A binder at this site on AraG, the ATP-binding protein of an arabinose importer from Pseudomonadota, faces a mixed chemical problem. Exposed strand edges offer backbone hydrogen bonds, while hydrophobic side chains lie close to charged ones that are costly to bury without a partner.

Target sequence: MTTTAPADRAAILQVRGIGKAYGPVTVLQDVDLDVRRGEVLALLGENGAGKSTISSIIAGLVKPTTGTMTWQGQPHAPANPAAALATGIGLIHQEMRLLPDLSVAENVFVGRLPTKGGRVDRALINRLAAEQLHRLGLDIAPTTLVRDLRVAAQQQVEIAKR

Starting minibinder, 87 residues: SNYLEHIAALPMNVVKKIVKELEKEGFKVNVLELVPKEEPAGLYIIIVDLDENKNEEEQIKLVLSKIDKVLKDYYGEGNYRLRYKYQ

Predicted starting complex, target first:
Amino acid sequence: MTTTAPADRAAILQVRGIGKAYGPVTVLQDVDLDVRRGEVLALLGENGAGKSTISSIIAGLVKPTTGTMTWQGQPHAPANPAAALATGIGLIHQEMRLLPDLSVAENVFVGRLPTKGGRVDRALINRLAAEQLHRLGLDIAPTTLVRDLRVAAQQQVEIAKR
Amino acid sequence: SNYLEHIAALPMNVVKKIVKELEKEGFKVNVLELVPKEEPAGLYIIIVDLDENKNEEEQIKLVLSKIDKVLKDYYGEGNYRLRYKYQ
């Protein structure tokens, strides 16, 4: 049995006319998107730069140039990823594979975090990450949040994850 | 609990399987989780870049079949909706 259209459940996330330009370069134009409760949405397309940009806009990493969003019936215009997360929206995987709100050490060991007494062993990951960074000649404190790094340093952290 | 603990506790095995299956086929993938205030279950946007040099319909079918297999194994048939939008 298919869902009845007159029971019209408003989309819980609505994205309308979203666009992004960096100076004269348009990377995303006129994106409309609806997500409804009980739904997994696959967003497919050939514009890779545009697709990673829409996920960043929804997650609060990038501000849109044009368009609007609503989430749970309220305007959605997060100033940063923490604001988006506070409303329940998080980027849980991205092409670059770094989590900007986690430290360098946490990023290096994400998916394989050592535990002690059922908790993340932060002293261990900080020490091990420092050793990896030192071997790569990087002067980056392992406790630094990835979002506070310049892009070049973020690429070096990605290498250190290996 | 913080954001990392929430993500690790809820979506990790499903997200890992979906991403792994799609990346095996060479696709670039991003995933958003949307957690409504009143609901325990997350909603997901799986963002997949297709190769412009390959057949569009074949890639769409392949992507959807990989995602659907993981969702069916995790949620059980009839307990989720998978939809797509081509942009």

All structures and binding effects here are computed, and would take experiments to confirm. Target residues are labelled as such, and all others belong to the binder. Each candidate is made from, and compared with, the baseline, the best design so far. Its changes carry forward only if it improves on that baseline.

## Candidate 1

Our model estimates that arginine in place of Glu39, lysine in place of Ile47, leucine in place of Asp49 and tyrosine in place of Leu50 diminish binding. The pose shifts, loop position 39 loses its salt bridge to target Arg37, and the second strand lets go of target Leu44 and Gly45 at position 50. A new bridge from Lys47 to target Asp101 apparently cannot compensate.

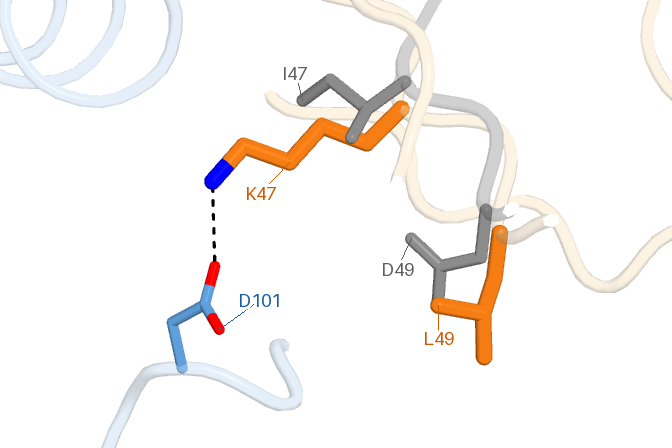
Lysine in place of Ile47 and leucine in place of Asp49 with target Asp101, the old binder overlaid on the new pose (old side chains gray, new orange, target blue). These views use one predicted model apiece and draw its polar contacts as dashes; the text counts only contacts that most of the models share.

## Candidate 2

The likely effect of serine in place of Val29, tyrosine in place of Leu64, glutamate in place of Arg81 and leucine in place of Arg83 is much weaker predicted binding. On the third strand, Leu83 keeps the backbone pairing but cannot replace arginine's salt bridge to target Glu39. Position 81 also loses its backbone bond to target Gly38.

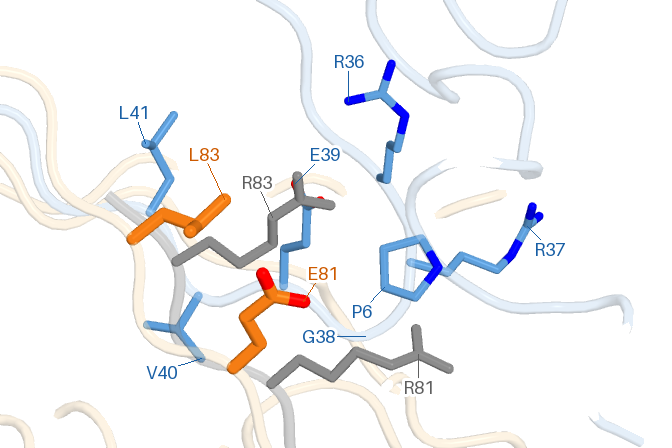
Leucine in place of Arg83 and glutamate in place of Arg81, beside target Arg36 through Leu41.

## Candidate 3

Should glutamine in place of Leu32 and phenylalanine in place of Tyr84 be adopted, the target is predicted to be held about equally tightly. In a different pose, first-strand Gln32 hydrogen-bonds to target Ser52 and Ser55, perhaps offsetting lost packing against target Ile58. Phe84 covers target Ala42 and Leu44 as tyrosine does.

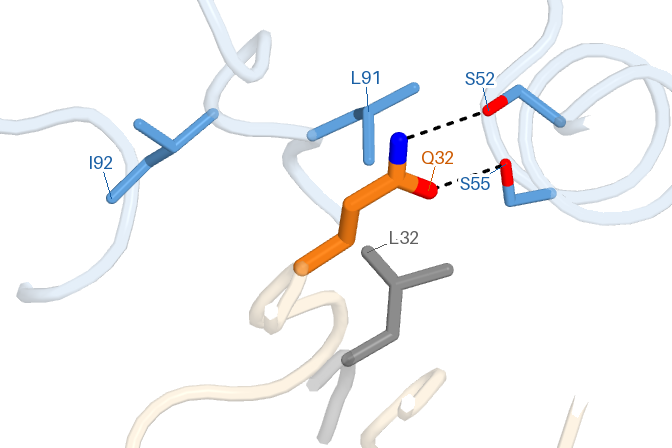
Glutamine in place of Leu32, overlaid near target Ser52, Ser55 and Leu91.

## Candidate 4

Our model estimates that proline in place of Val31, tryptophan in place of Leu32, arginine in place of Pro36 and methionine in place of Ile60 sharply diminish binding. No reliable complex emerges. Val31 normally pairs with the backbone of target Ile92, so proline, lacking an amide hydrogen, may disrupt that pairing.

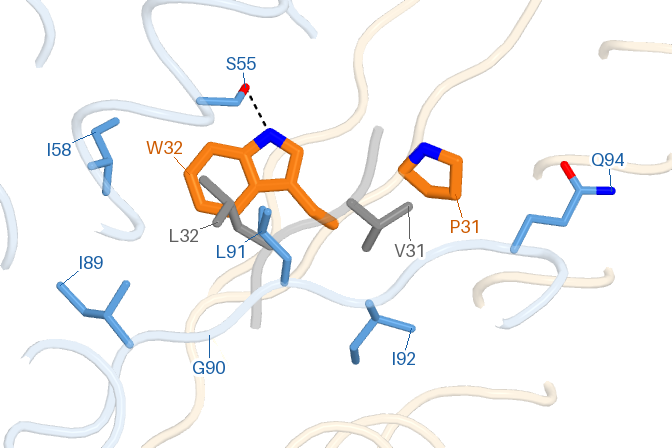
Tryptophan in place of Leu32 and proline in place of Val31, with target Ser55, Ile58 and Ile92.

## Candidate 5

The likely effect of leucine in place of Glu33 and serine in place of Leu43 is stronger predicted binding. On the second strand, Ser43 trades packing against target Val35 and Arg37 for hydrogen bonds to the backbone of target Arg36, Gly38 and Glu39, a turn that plausibly suits a small hydroxyl. Position 33 keeps its backbone bond to target Gly90. Neither change is tested alone, and both enter the baseline.

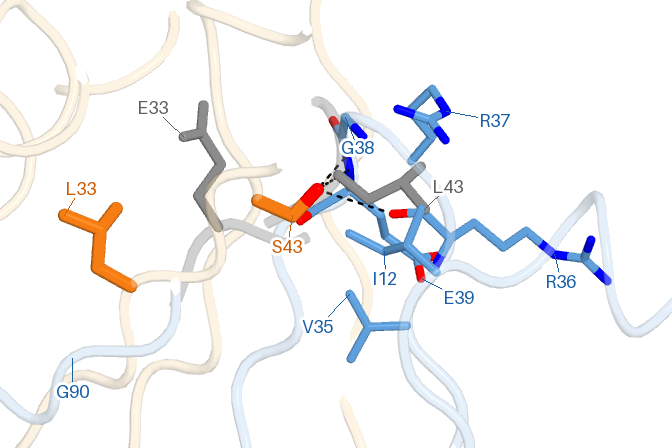
Serine in place of Leu43 and leucine in place of Glu33, with target Val35 through Glu39 and Gly90.

## Candidate 6

Should tyrosine in place of Leu34, glutamate in place of both Ile46 and Arg83, and valine in place of Tyr84 be adopted, the expected hold is far weaker. The binder cannot be placed with confidence. In the baseline pose, the new acids would face hydrophobic target Val40 and acidic target Glu39, both probably poor matches.

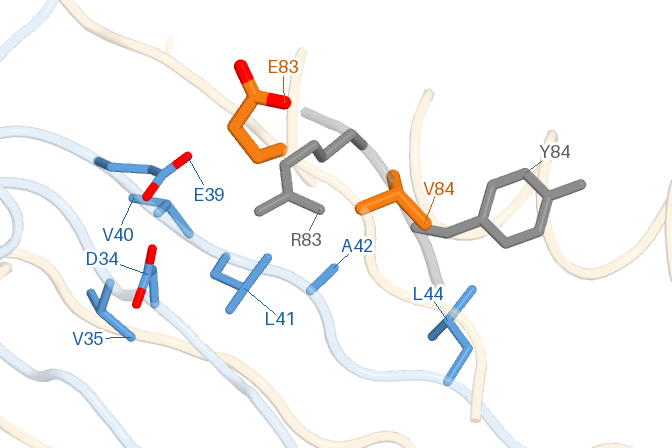
Glutamate in place of Arg83 and valine in place of Tyr84, with target Glu39, Ala42 and Leu44.

## Candidate 7

Our model estimates that leucine in place of Val29, tyrosine in place of Leu32, isoleucine in place of Pro36 and glutamine in place of Glu52 reduce binding. Tyr32 meets target Ala59 instead of Ile58, and loop position 36 loses target Trp71. Proline often stacks well on aromatic rings, so that loss may matter.

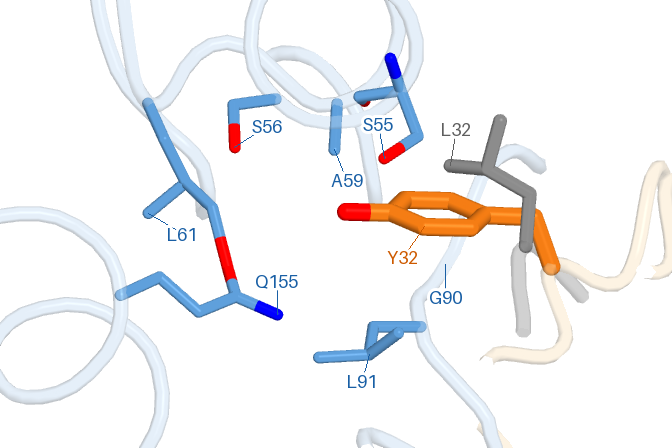
Tyrosine in place of Leu32, near target Ser55, Ala59 and Leu91.

## Candidate 8

The likely effect of methionine in place of Ser43, alanine in place of Ile47, glutamate in place of Asp49 and arginine in place of Tyr86 is essentially unchanged predicted binding. Met43 exchanges hydrogen bonds for broad packing that reaches target Ile12 and Trp71. This may balance thinner packing at positions 47 and 86 and the loss of Asp49's salt bridge to target Lys51.

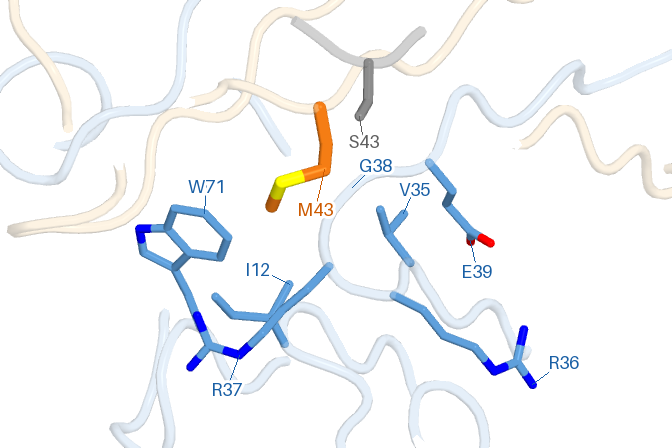
Methionine in place of Ser43, among target Ile12, Val35, Arg37 and Trp71.

## Candidate 9

Should isoleucine in place of Leu4, alanine in place of Glu38, glutamate in place of Leu82 and glutamine in place of Arg83 be adopted, the modelled grip is much weaker. Positions 82 and 83 leave the target strand around Val40. In the shifted pose, the binder's Tyr3 and Glu5 pair with that strand, apparently a poor substitute.

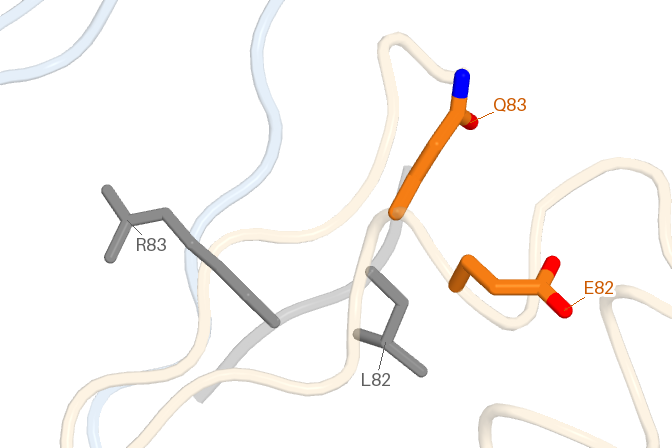
Glutamine in place of Arg83 and glutamate in place of Leu82, overlaid, with no target residue near enough to draw.

## Candidate 10

Our model estimates that tyrosine in place of both Phe27 and Arg83, glutamine in place of Glu38 and lysine in place of Tyr44 diminish binding. Position 44 keeps its contacts. Tyr83 still rests against target Glu39 and Leu41, but lacks the salt bridge and the hydrogen bond to target Asp34's backbone, suggesting that packing alone is insufficient here.

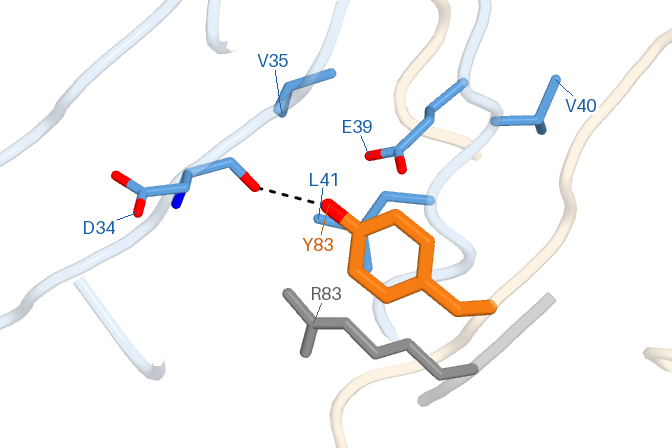
Tyrosine in place of Arg83, near target Asp34, Glu39 and Leu41.

## Candidate 11

The likely effect of glutamine in place of Ile47 and leucine in place of Arg83 is weaker computed binding. Position 83 retains only its backbone pairing. Gln47 adds hydrogen bonds to target Lys51 and Ser55, where isoleucine only packs, and Arg81 picks up a bridge to target Glu39, but these gains seem too small.

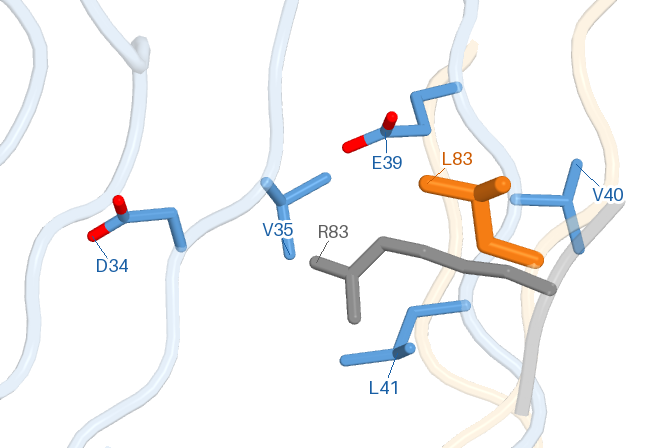
Leucine in place of Arg83, near target Asp34, Glu39 and Leu41.

## Candidate 12

Should tyrosine in place of Leu32 and leucine in place of Arg83 be adopted, the target is predicted to be held far more weakly. The pose moves, position 32 loses target Ile58, and position 83 loses its salt bridge. Disturbing two strands may compound the cost, even though Arg81 again bridges to target Glu39.

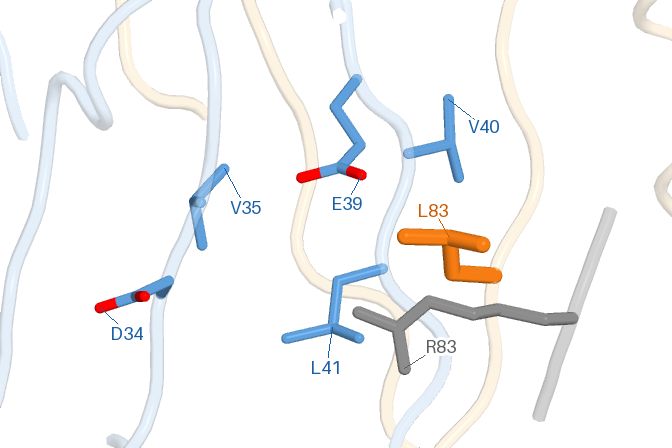
Leucine in place of Arg83, beside target Glu39, Val40 and Leu41.

## Candidate 13

Our model estimates that proline in place of Val35 and glutamate in place of Tyr84 weaken binding. Proline touches target Gly88 but forfeits the backbone bond to it. Glu84 only grazes target Ala42 and Leu44, a nonpolar surface that probably prefers a ring to a charge.

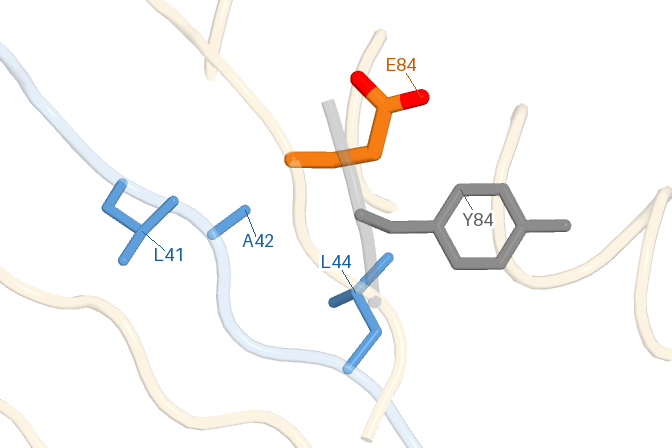
Glutamate in place of Tyr84, near target Leu41, Ala42 and Leu44.

## Candidate 14

The likely effect of isoleucine in place of Asn13, glutamine in place of Glu23, aspartate in place of Glu38 and phenylalanine in place of Gln87 is stronger predicted binding. The pose shifts, and the terminal residue keeps its backbone bond to target Leu44 while its new ring nestles among target Leu28, Val31, Leu43 and Ile54. That burial is a plausible but untested cause, as the other three positions make little or no contact. All four changes join the baseline.

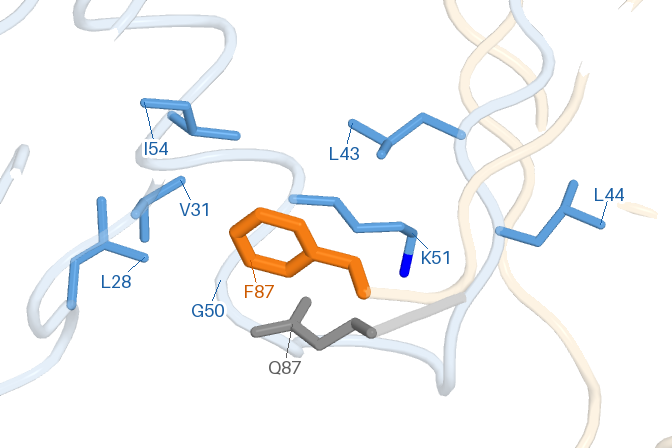
Phenylalanine in place of Gln87, overlaid among target Leu28, Val31, Leu43 and Ile54.

## Candidate 15

Should valine in place of Gly42 and lysine in place of Glu52 be adopted, the target is expected to be held more tightly. Loop residue Lys52 lies against target Glu46 and may help by removing repulsion between acids, although no salt bridge appears. Val42 merely brushes target Gly38 and Glu39. Both changes carry forward.

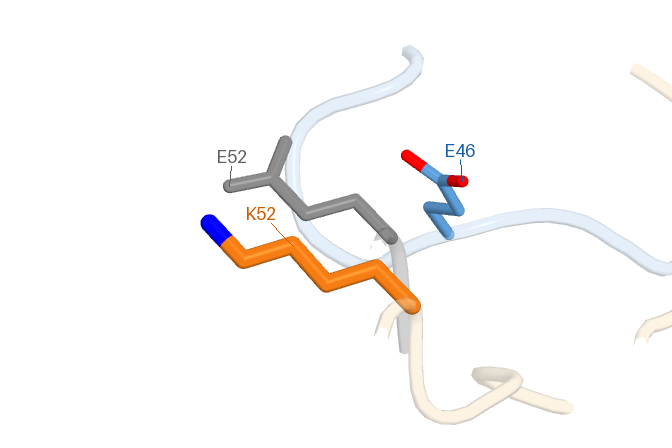
Lysine in place of Glu52, beside target Glu46.

## Candidate 16

Our model estimates that isoleucine in place of Met12 and valine in place of Leu34 diminish binding. First-strand Leu34 reaches target Leu13, Val35, Trp71 and Ile89, whereas the shorter valine reaches only the tryptophan and probably underfills the pocket. Helix position 12 also loses target Ile92.

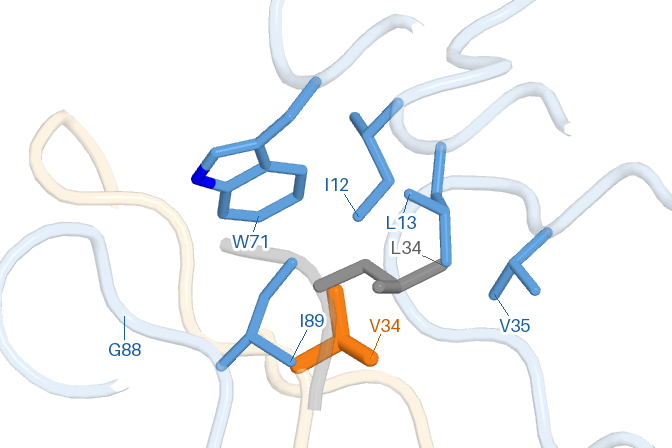
Valine in place of Leu34, with target Leu13, Val35, Trp71 and Ile89.

## Candidate 17

The likely effect of lysine in place of Leu34 and glutamate in place of Leu50 is far weaker modelled binding. Lys34 retains only target Trp71, while Glu50 preserves the contacts with target Leu44 and Gly45. Both put charge against nonpolar surface, presumably at a cost in lost hydration.

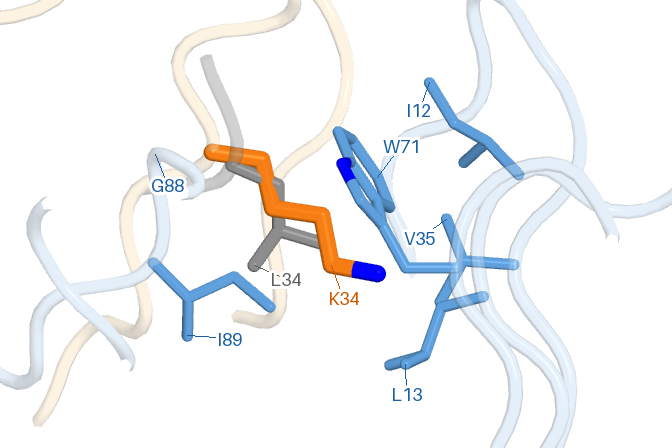
Lysine in place of Leu34, overlaid with target Leu13, Val35, Trp71 and Ile89.

## Candidate 18

Should lysine in place of Asn30 and arginine in place of Leu32 be adopted, the predicted hold is weaker. Arg32 hydrogen-bonds to target Ser55 but gives up target Ile58, and may be too large or too charged for this spot. Position 30 stays peripheral.

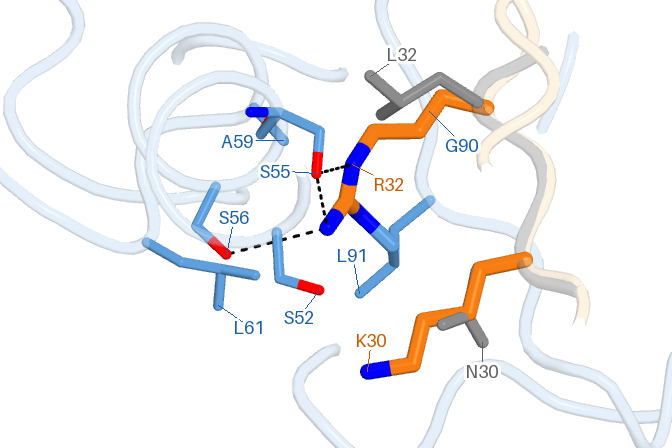
Arginine in place of Leu32 and lysine in place of Asn30, near target Ser52, Ser55 and Leu91.

## The resulting design

Candidate 15 is the best overall, with a confidently modelled interface and far better predicted binding than the start. It carries Ile13, Gln23, Leu33, Asp38, Val42, Ser43, Lys52 and Phe87.

Final sequence: SNYLEHIAALPMIVVKKIVKELQKEGFKVNVLLLVPKDEPAVSYIIIVDLDKNKNEEEQIKLVLSKIDKVLKDYYGEGNYRLRYKYF

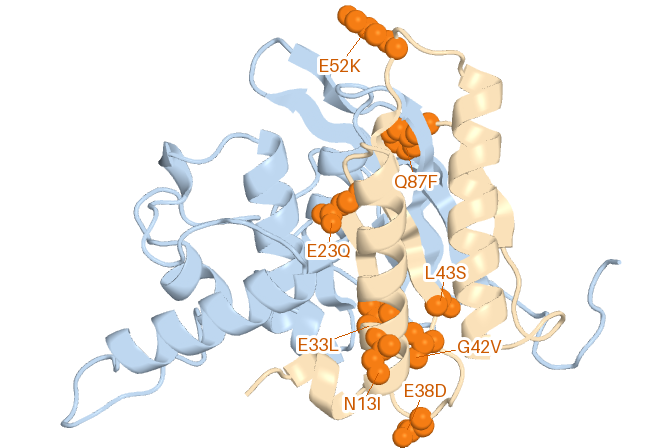
The final complex, with the target pale blue, the binder pale orange and side chains that differ from the start as orange spheres.

## What this target wants

The predictions favor three binder strands paired with the target's backbone, around positions 31–35, 44–50 and 81–87. Because changes come in groups, individual preferences are inferences. Hydrophobic side chains appear to anchor the pairing: leucine at 34 and 50, and aromatic rings at 84 and 87. Position 32 suits leucine and may accept glutamine, while position 43 can use either serine's hydrogen bonds or methionine's packing.

Around this core, the predictions favor Arg83 opposite target Glu39, the binder's Glu39 opposite target Arg37, and lysine over glutamate at 52. They argue against proline at 31 or 35, bulky residues at 32, a shorter side chain at 34, and charges at the hydrophobic contacts of positions 34, 46, 50, 82 and 84.